Side-chain requirements of a minibinder for an archaeal RNA methyltransferase

The starting design was a 93-residue minibinder modelled with its first helix and first strand against archaeal ribosomal RNA small subunit methyltransferase F. All structures and effects on binding were computational judgements of a predicted interface, and none was measured.

Target sequence: MKPLTSTDKKKIIEQLNKQFGITQIPQLIIQFGKEKLRLYSGNLSKEELYYLDNEIRIENIGLYFAKWENDGIRLTLDGVQLFRNQITKNILELDEKQANDWLKGNDLDIKTDYGWKILKYKNEFIGCGKSTGERITNFMPKERRVKS

Starting design: NLDFMLRITRSQLVLFDIPVPADLEEILADIPDPNRISLRYDKRTKILRVDFYVGPHREGDDPRERGDLPVGTVEIDADGKATVTLHPEALNQ

This is the structural model for those sequences.
Amino acid sequence: MKPLTSTDKKKIIEQLNKQFGITQIPQLIIQFGKEKLRLYSGNLSKEELYYLDNEIRIENIGLYFAKWENDGIRLTLDGVQLFRNQITKNILELDEKQANDWLKGNDLDIKTDYGWKILKYKNEFIGCGKSTGERITNFMPKERRVKS
Amino acid sequence: NLDFMLRITRSQLVLFDIPVPADLEEILADIPDPNRISLRYDKRTKILRVDFYVGPHREGDDPRERGDLPVGTVEIDADGKATVTLHPEALNQ
Repeated sequence: MKPLTSTDKKKIIEQLNKQFGITQIPQLIIQFGKEKLRLYSGNLSKEELYYLDNEIRIENIGLYFAKWENDGIRLTLDGVQLFRNQITKNILELDEKQANDWLKGNDLDIKTDYGWKILKYKNEFIGCGKSTGERITNFMPKERRVKS
Repeated sequence: NLDFMLRITRSQLVLFDIPVPADLEEILADIPDPNRISLRYDKRTKILRVDFYVGPHREGDDPRERGDLPVGTVEIDADGKATVTLHPEALNQ
């Protein structure tokens, strides 16, 4: 468990600002393993979290909102929903068929520029995907998918 | 370890606005001597799941993905109702 320093947190906000327009993350960011990022805003301080982790190892705590990828940061569905009021960049508007396919866990055949995208249907952000240029890869976990 | 288990679990209950179960301390006291804890909240079901483990940490992202068997699991719903499952066989792994 690694609660991030102010410097590390700033780097994450800068990257998320570049990708999606996110400007503020008031919560403590905790890194688990090499790449998973969780938000913590409970009543324990960073110092208390370190103390507790030394006494009983904390494998997971907080809300899983993001994951480091090779070329950026992928938001989870929970992360997209948490920051919905701050997202202003790299939004793809989906039609009804595309949104249904997305919610079922399917990749989408959409030609757009390379990079990380936030998927939107009507007034709802419904996930984060990566454009290869010709296709949007879906990373939605099985338990969050709509069943047909 | 009971004090640490309580402090961490209560912190997450406060974070997710879940009432603290009246019997939480009694439930956690029954869990055999854990040395690792995992807390996961599901926004769809509004259930906080707390898994308690024994033995050394194994490399990987998540104990469940590694196939670790918890010695005890506590699930707390939005009303603060706790359900406990014990797996004492996990002490022999």

On the binder's helix, Phe4 and Ile8 covered a largely hydrophobic target patch around Leu52, Ile56 and Ile58. The binder's strand, from Asn35 to Leu39, paired through backbone hydrogen bonds with target Arg57, Glu59 and Asn60, while a later loop reached target Lys36 and Glu59. Each design below carried one swap and was compared with the baseline, the best design up to that point.

1. Carrying p.Arg36Asp, the binder was predicted to be weaker than the baseline. Arg36, on the binder's strand, had rested against target Arg57 and formed a salt bridge with target Glu59. The variant could not be placed reliably, possibly because one acid now faced another.

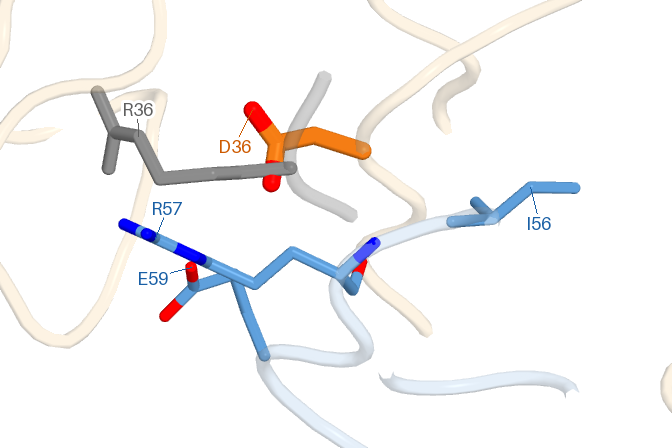
The p.Arg36Asp swap near target Ile56, Arg57 and Glu59, with the old side chain in gray, the new one in orange and target residues in blue. Throughout, dashed lines are the polar contacts of just the one model drawn; some don't hold up in repeat predictions, and the text doesn't count them.

2. For the p.Gln12Leu variant, predicted affinity declined. Gln12, on the binder's helix, had lain against target Ile61. Leucine might seem a natural partner for isoleucine, but no dependable binding arrangement emerged to explain the loss.

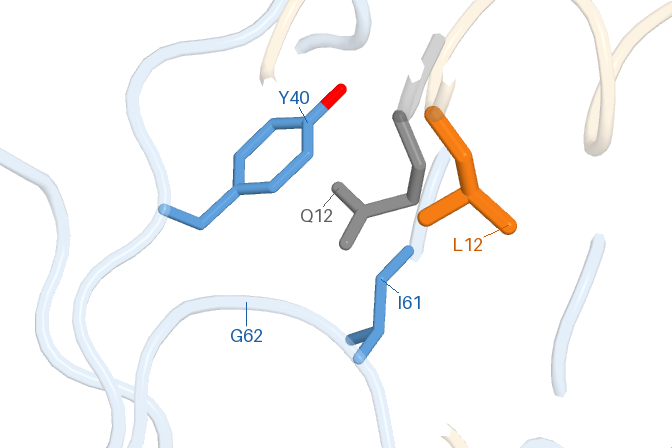
The p.Gln12Leu variant laid onto the earlier design's pose, with target Tyr40, Ile61 and Gly62.

3. The p.Arg36Gly change seemed to hurt modelled binding. Glycine removed the side chain that had met target Arg57 and Glu59, and the binder's placement became uncertain. Since glycine adds no negative charge, losing arginine may have been costly in itself, although glycine can also loosen a strand.

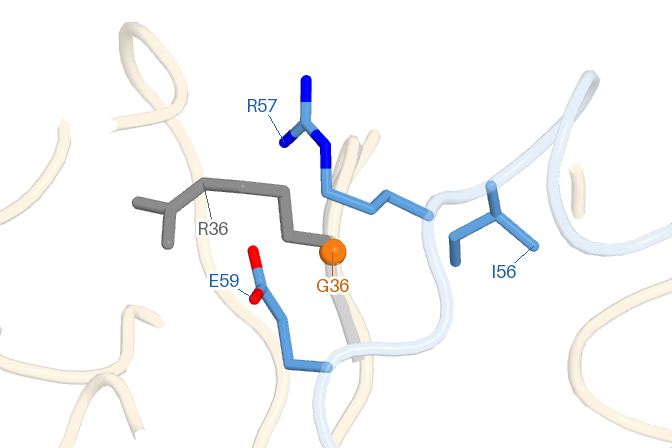
The p.Arg36Gly swap near target Ile56, Arg57 and Glu59.

4. With p.Lys43Pro, the design was expected to bind much like the baseline. In this binder loop, proline kept lysine's contact with target Leu63 and also reached Asp78, while binder Arg44 gained a hydrogen bond to the backbone of target Glu143. The added contacts brought no evident advantage, and lysine stayed.

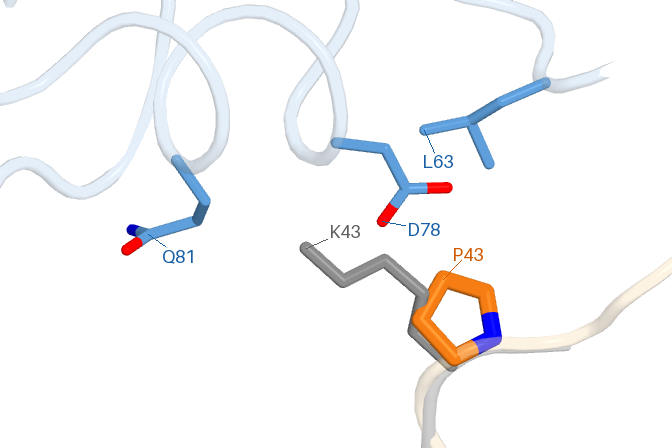
The p.Lys43Pro swap beside target Leu63, Asp78 and Gln81.

5. For p.Arg40Asp, computed affinity improved greatly. Arg40, on the binder's strand, had held its positive charge close to target Arg38, whereas aspartate formed a salt bridge with that residue. Turning repulsion into attraction probably accounted for much of the gain, and binder Asp62 also paired with target Lys36. This design became the baseline.

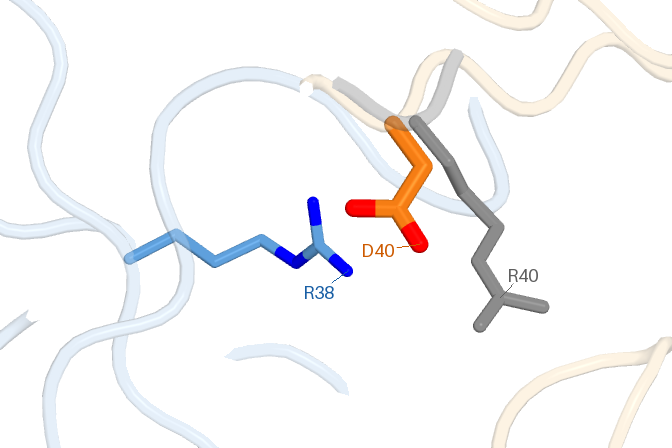
The p.Arg40Asp swap beside target Arg38.

6. The p.Leu39Phe change appeared to do nothing for predicted binding. Phenylalanine preserved this strand position's backbone hydrogen bonds to target Arg38 and Asn60 and its packing against Ile61, and additionally leaned on Asn60. The extra bulk apparently offered little and was not retained.

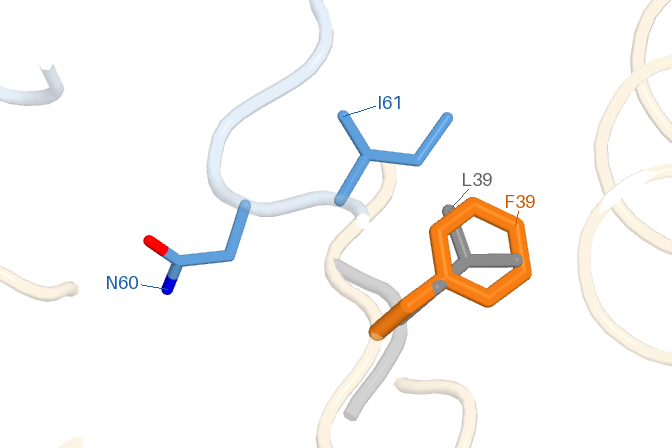
The p.Leu39Phe swap with target Asn60 and Ile61.

7. Carrying p.Gln12Leu, now alongside Asp40, the binder was predicted to be far weaker. In this baseline, Gln12 both touched target Ile61 and hydrogen-bonded to the backbone of Gly62. A leucine side chain cannot make that bond, a plausible cause, though the variant again lacked a trustworthy placement.

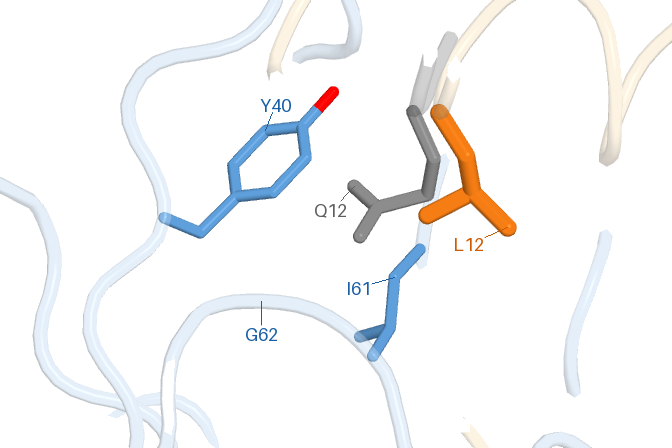
The p.Gln12Leu variant superimposed on the earlier design's pose, near target Tyr40, Ile61 and Gly62.

8. For the p.Arg36Lys variant, modelled affinity fell. Lysine still lay against target Arg57 and Glu59 but made no salt bridge, and binder His57 and Arg66 lost their bonds to target Glu59 too. Positive charge alone seemed insufficient, and arginine's longer reach and branched tip may have organized this network.

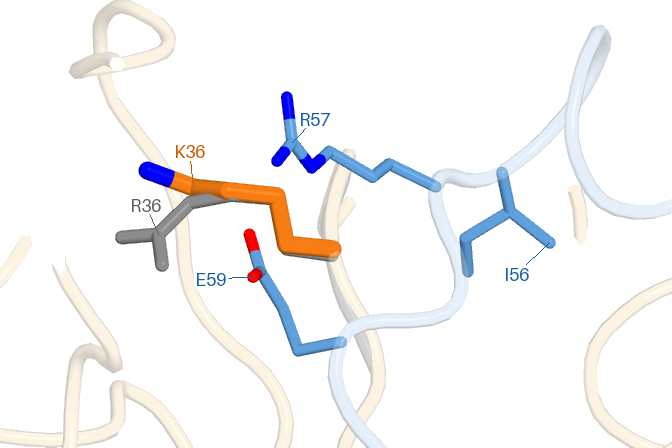
The p.Arg36Lys swap with target Ile56, Arg57 and Glu59.

9. The p.Phe16Met change seemed to weaken predicted binding. Phe16, on the binder's helix, had rested on target Leu63, whereas methionine found no consistent partner. Links from binder Gln12, Lys43 and Asp62 to target Gly62, Asp78 and Lys36, respectively, also disappeared, suggesting that the rigid ring steadied the wider interface.

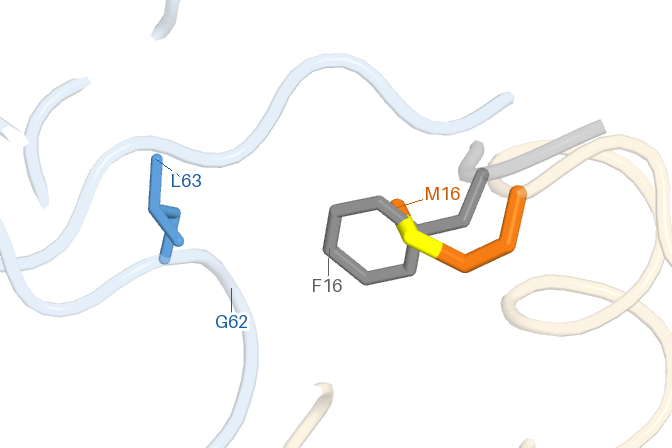
The p.Phe16Met swap near target Gly62 and Leu63.

10. With p.Ile8Leu, the binder was expected to be stronger than the baseline. Both residues packed from the helix against target Leu52 and Ile58, so the contacts did not explain the gain. Leucine's shape or greater preference for helices may have contributed. The swap was carried forward.

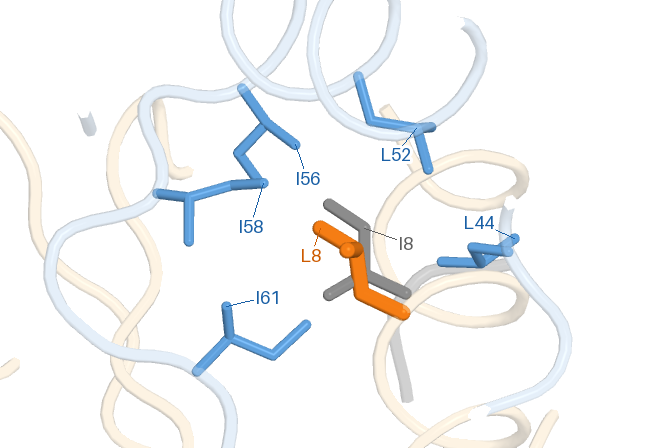
The p.Ile8Leu swap among target Leu44, Leu52, Ile56, Ile58 and Ile61.

11. For p.Arg36Asp on this newer baseline, predicted affinity dropped sharply. Aspartate remained against target Arg57 and Glu59, but arginine's salt bridge gave way to neighbouring negative charges. Binder His57 and Arg66 also lost their bonds to target Glu59, consistent with disruption of the whole polar cluster.

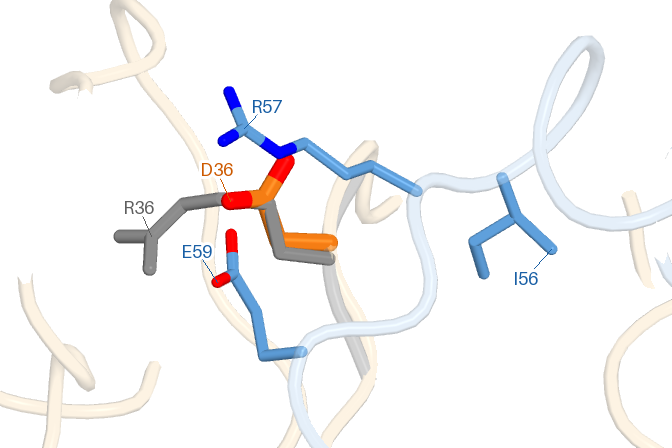
The p.Arg36Asp swap beside target Ile56, Arg57 and Glu59.

12. The p.Lys43Met change appeared to help computed binding. Methionine kept the loop's packing against target Leu63 and Asp78, and its backbone gained a hydrogen bond to Asp78. Binder Arg44 came to rest on target Arg144. A better-seated loop may have outweighed the new approach of binder Asp42 to the similarly charged target Asp78. Met43 joined the baseline.

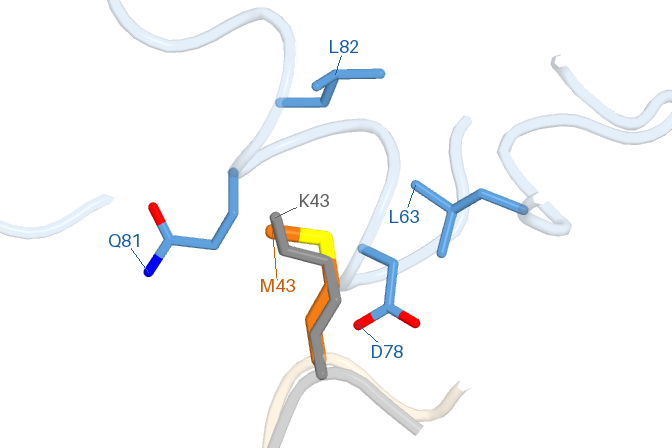
The p.Lys43Met swap with target Leu63, Asp78, Gln81 and Leu82.

13. Carrying p.Leu39Thr, the binder was predicted to be about as strong as the baseline. Threonine gave up packing against target Ile61 but kept the strand pairing with Asn60, adding a side-chain hydrogen bond to that residue's backbone and a main-chain bond to target Arg38. These changes may have balanced out, and leucine was kept.

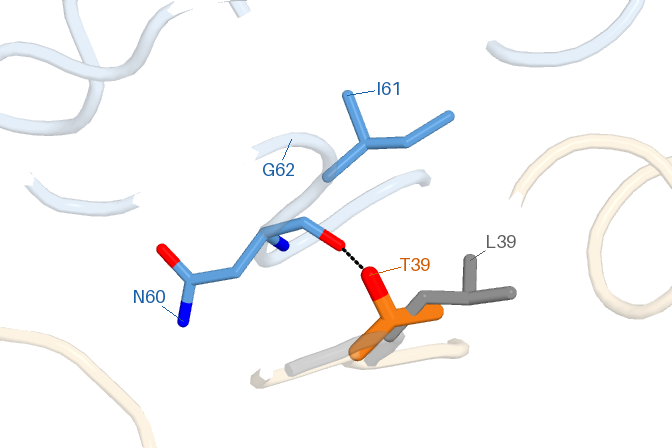
The p.Leu39Thr swap near target Asn60, Ile61 and Gly62.

14. For the p.Leu15Gln variant, modelled affinity rose. Leu15, on the binder's helix, had covered target Tyr40, Ser41 and Gly42. Glutamine still touched Tyr40 and Ser41 and hydrogen-bonded to the target backbone at Leu39 and Ser41, probably satisfying polar groups that leucine could not. Nearby, target Asn43 lost a hydrogen bond with binder Ser11 but gained contact with Val14. The swap was retained.

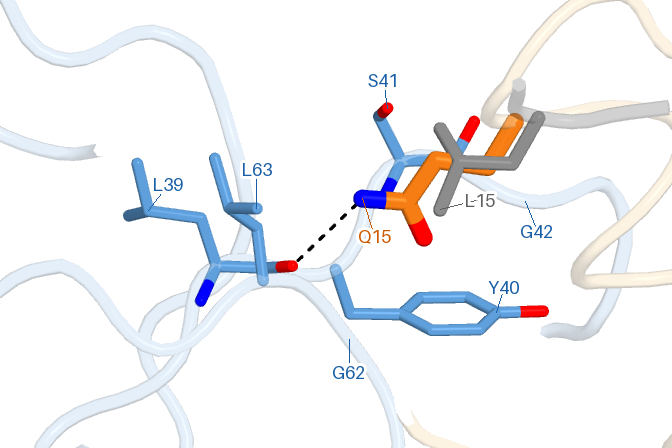
The p.Leu15Gln swap with target Leu39, Tyr40, Ser41, Gly42, Gly62 and Leu63.

15. The p.Ser38Met change seemed to leave predicted binding unaltered. On the strand, serine's hydrogen bond to target Asn60 was replaced by packing. Binder Asp62 bonded to Asn60 instead, perhaps compensating, while binder Arg66 lost its salt bridge to target Glu59. The baseline stood.

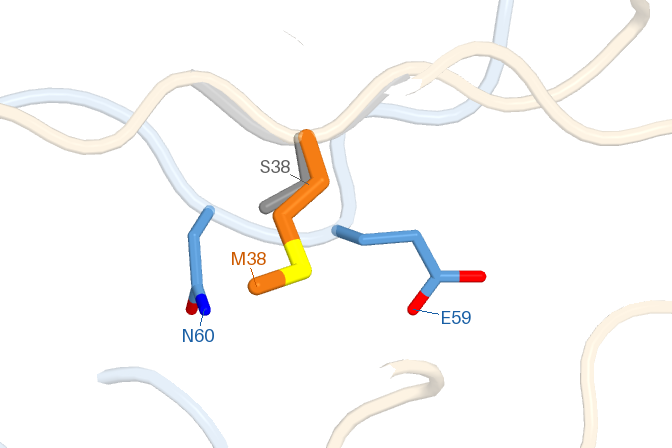
The p.Ser38Met swap beside target Glu59 and Asn60.

16. With p.Met43Pro, the design was expected to bind about as well as the baseline. Proline kept contact with target Leu63 and Asp78 but lost the backbone hydrogen bond, and binder Asp42 lost its salt bridge to target Arg144. That hydrogen bond alone was therefore unlikely to explain methionine's earlier advantage over lysine. Methionine remained.

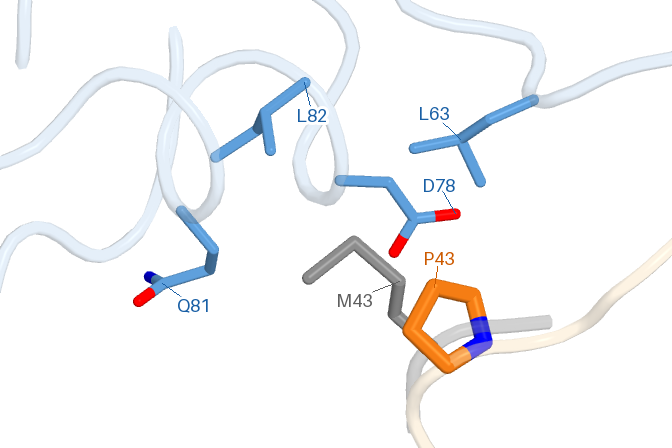
The p.Met43Pro swap near target Leu63, Asp78, Gln81 and Leu82.

The best overall was design 14, carrying p.Ile8Leu + p.Leu15Gln + p.Arg40Asp + p.Lys43Met. Its interface was modelled with confidence, and it was predicted to bind far better than the starting design.

Final sequence: NLDFMLRLTRSQLVQFDIPVPADLEEILADIPDPNRISLDYDMRTKILRVDFYVGPHREGDDPRERGDLPVGTVEIDADGKATVTLHPEALNQ

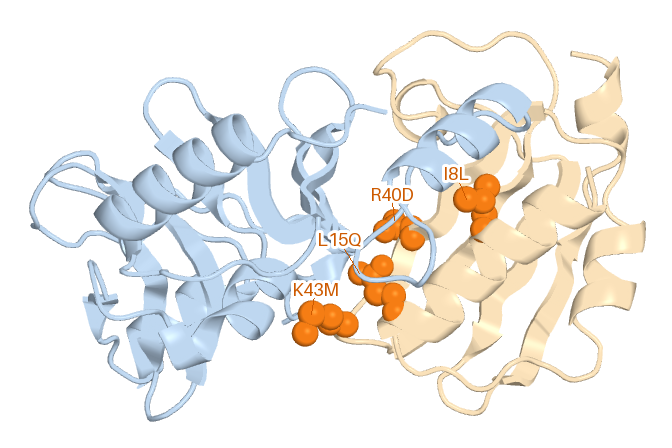
The final complex, with the target in pale blue, the binder in pale orange and side chains that differ from the start as orange spheres.

Taken together, the predictions favored a binder strand paired with the target backbone and matched to the neighbouring charges, with aspartate at position 40 facing target Arg38 and arginine at 36 facing target Glu59. On the binder's helix, they favored leucine at 8 and phenylalanine at 16 against hydrophobic side chains, and glutamine at 12 and 15 where target backbone groups were within reach. Binder positions 38 and 39 tolerated the swaps tried. Methionine was preferred to lysine at 43, although proline matched each on different baselines, leaving that position's needs unclear. The choices to avoid, by these predictions, were like charges facing each other at 36 or 40, lysine or glycine at 36, leucine in place of either glutamine, and methionine in place of the ring at 16.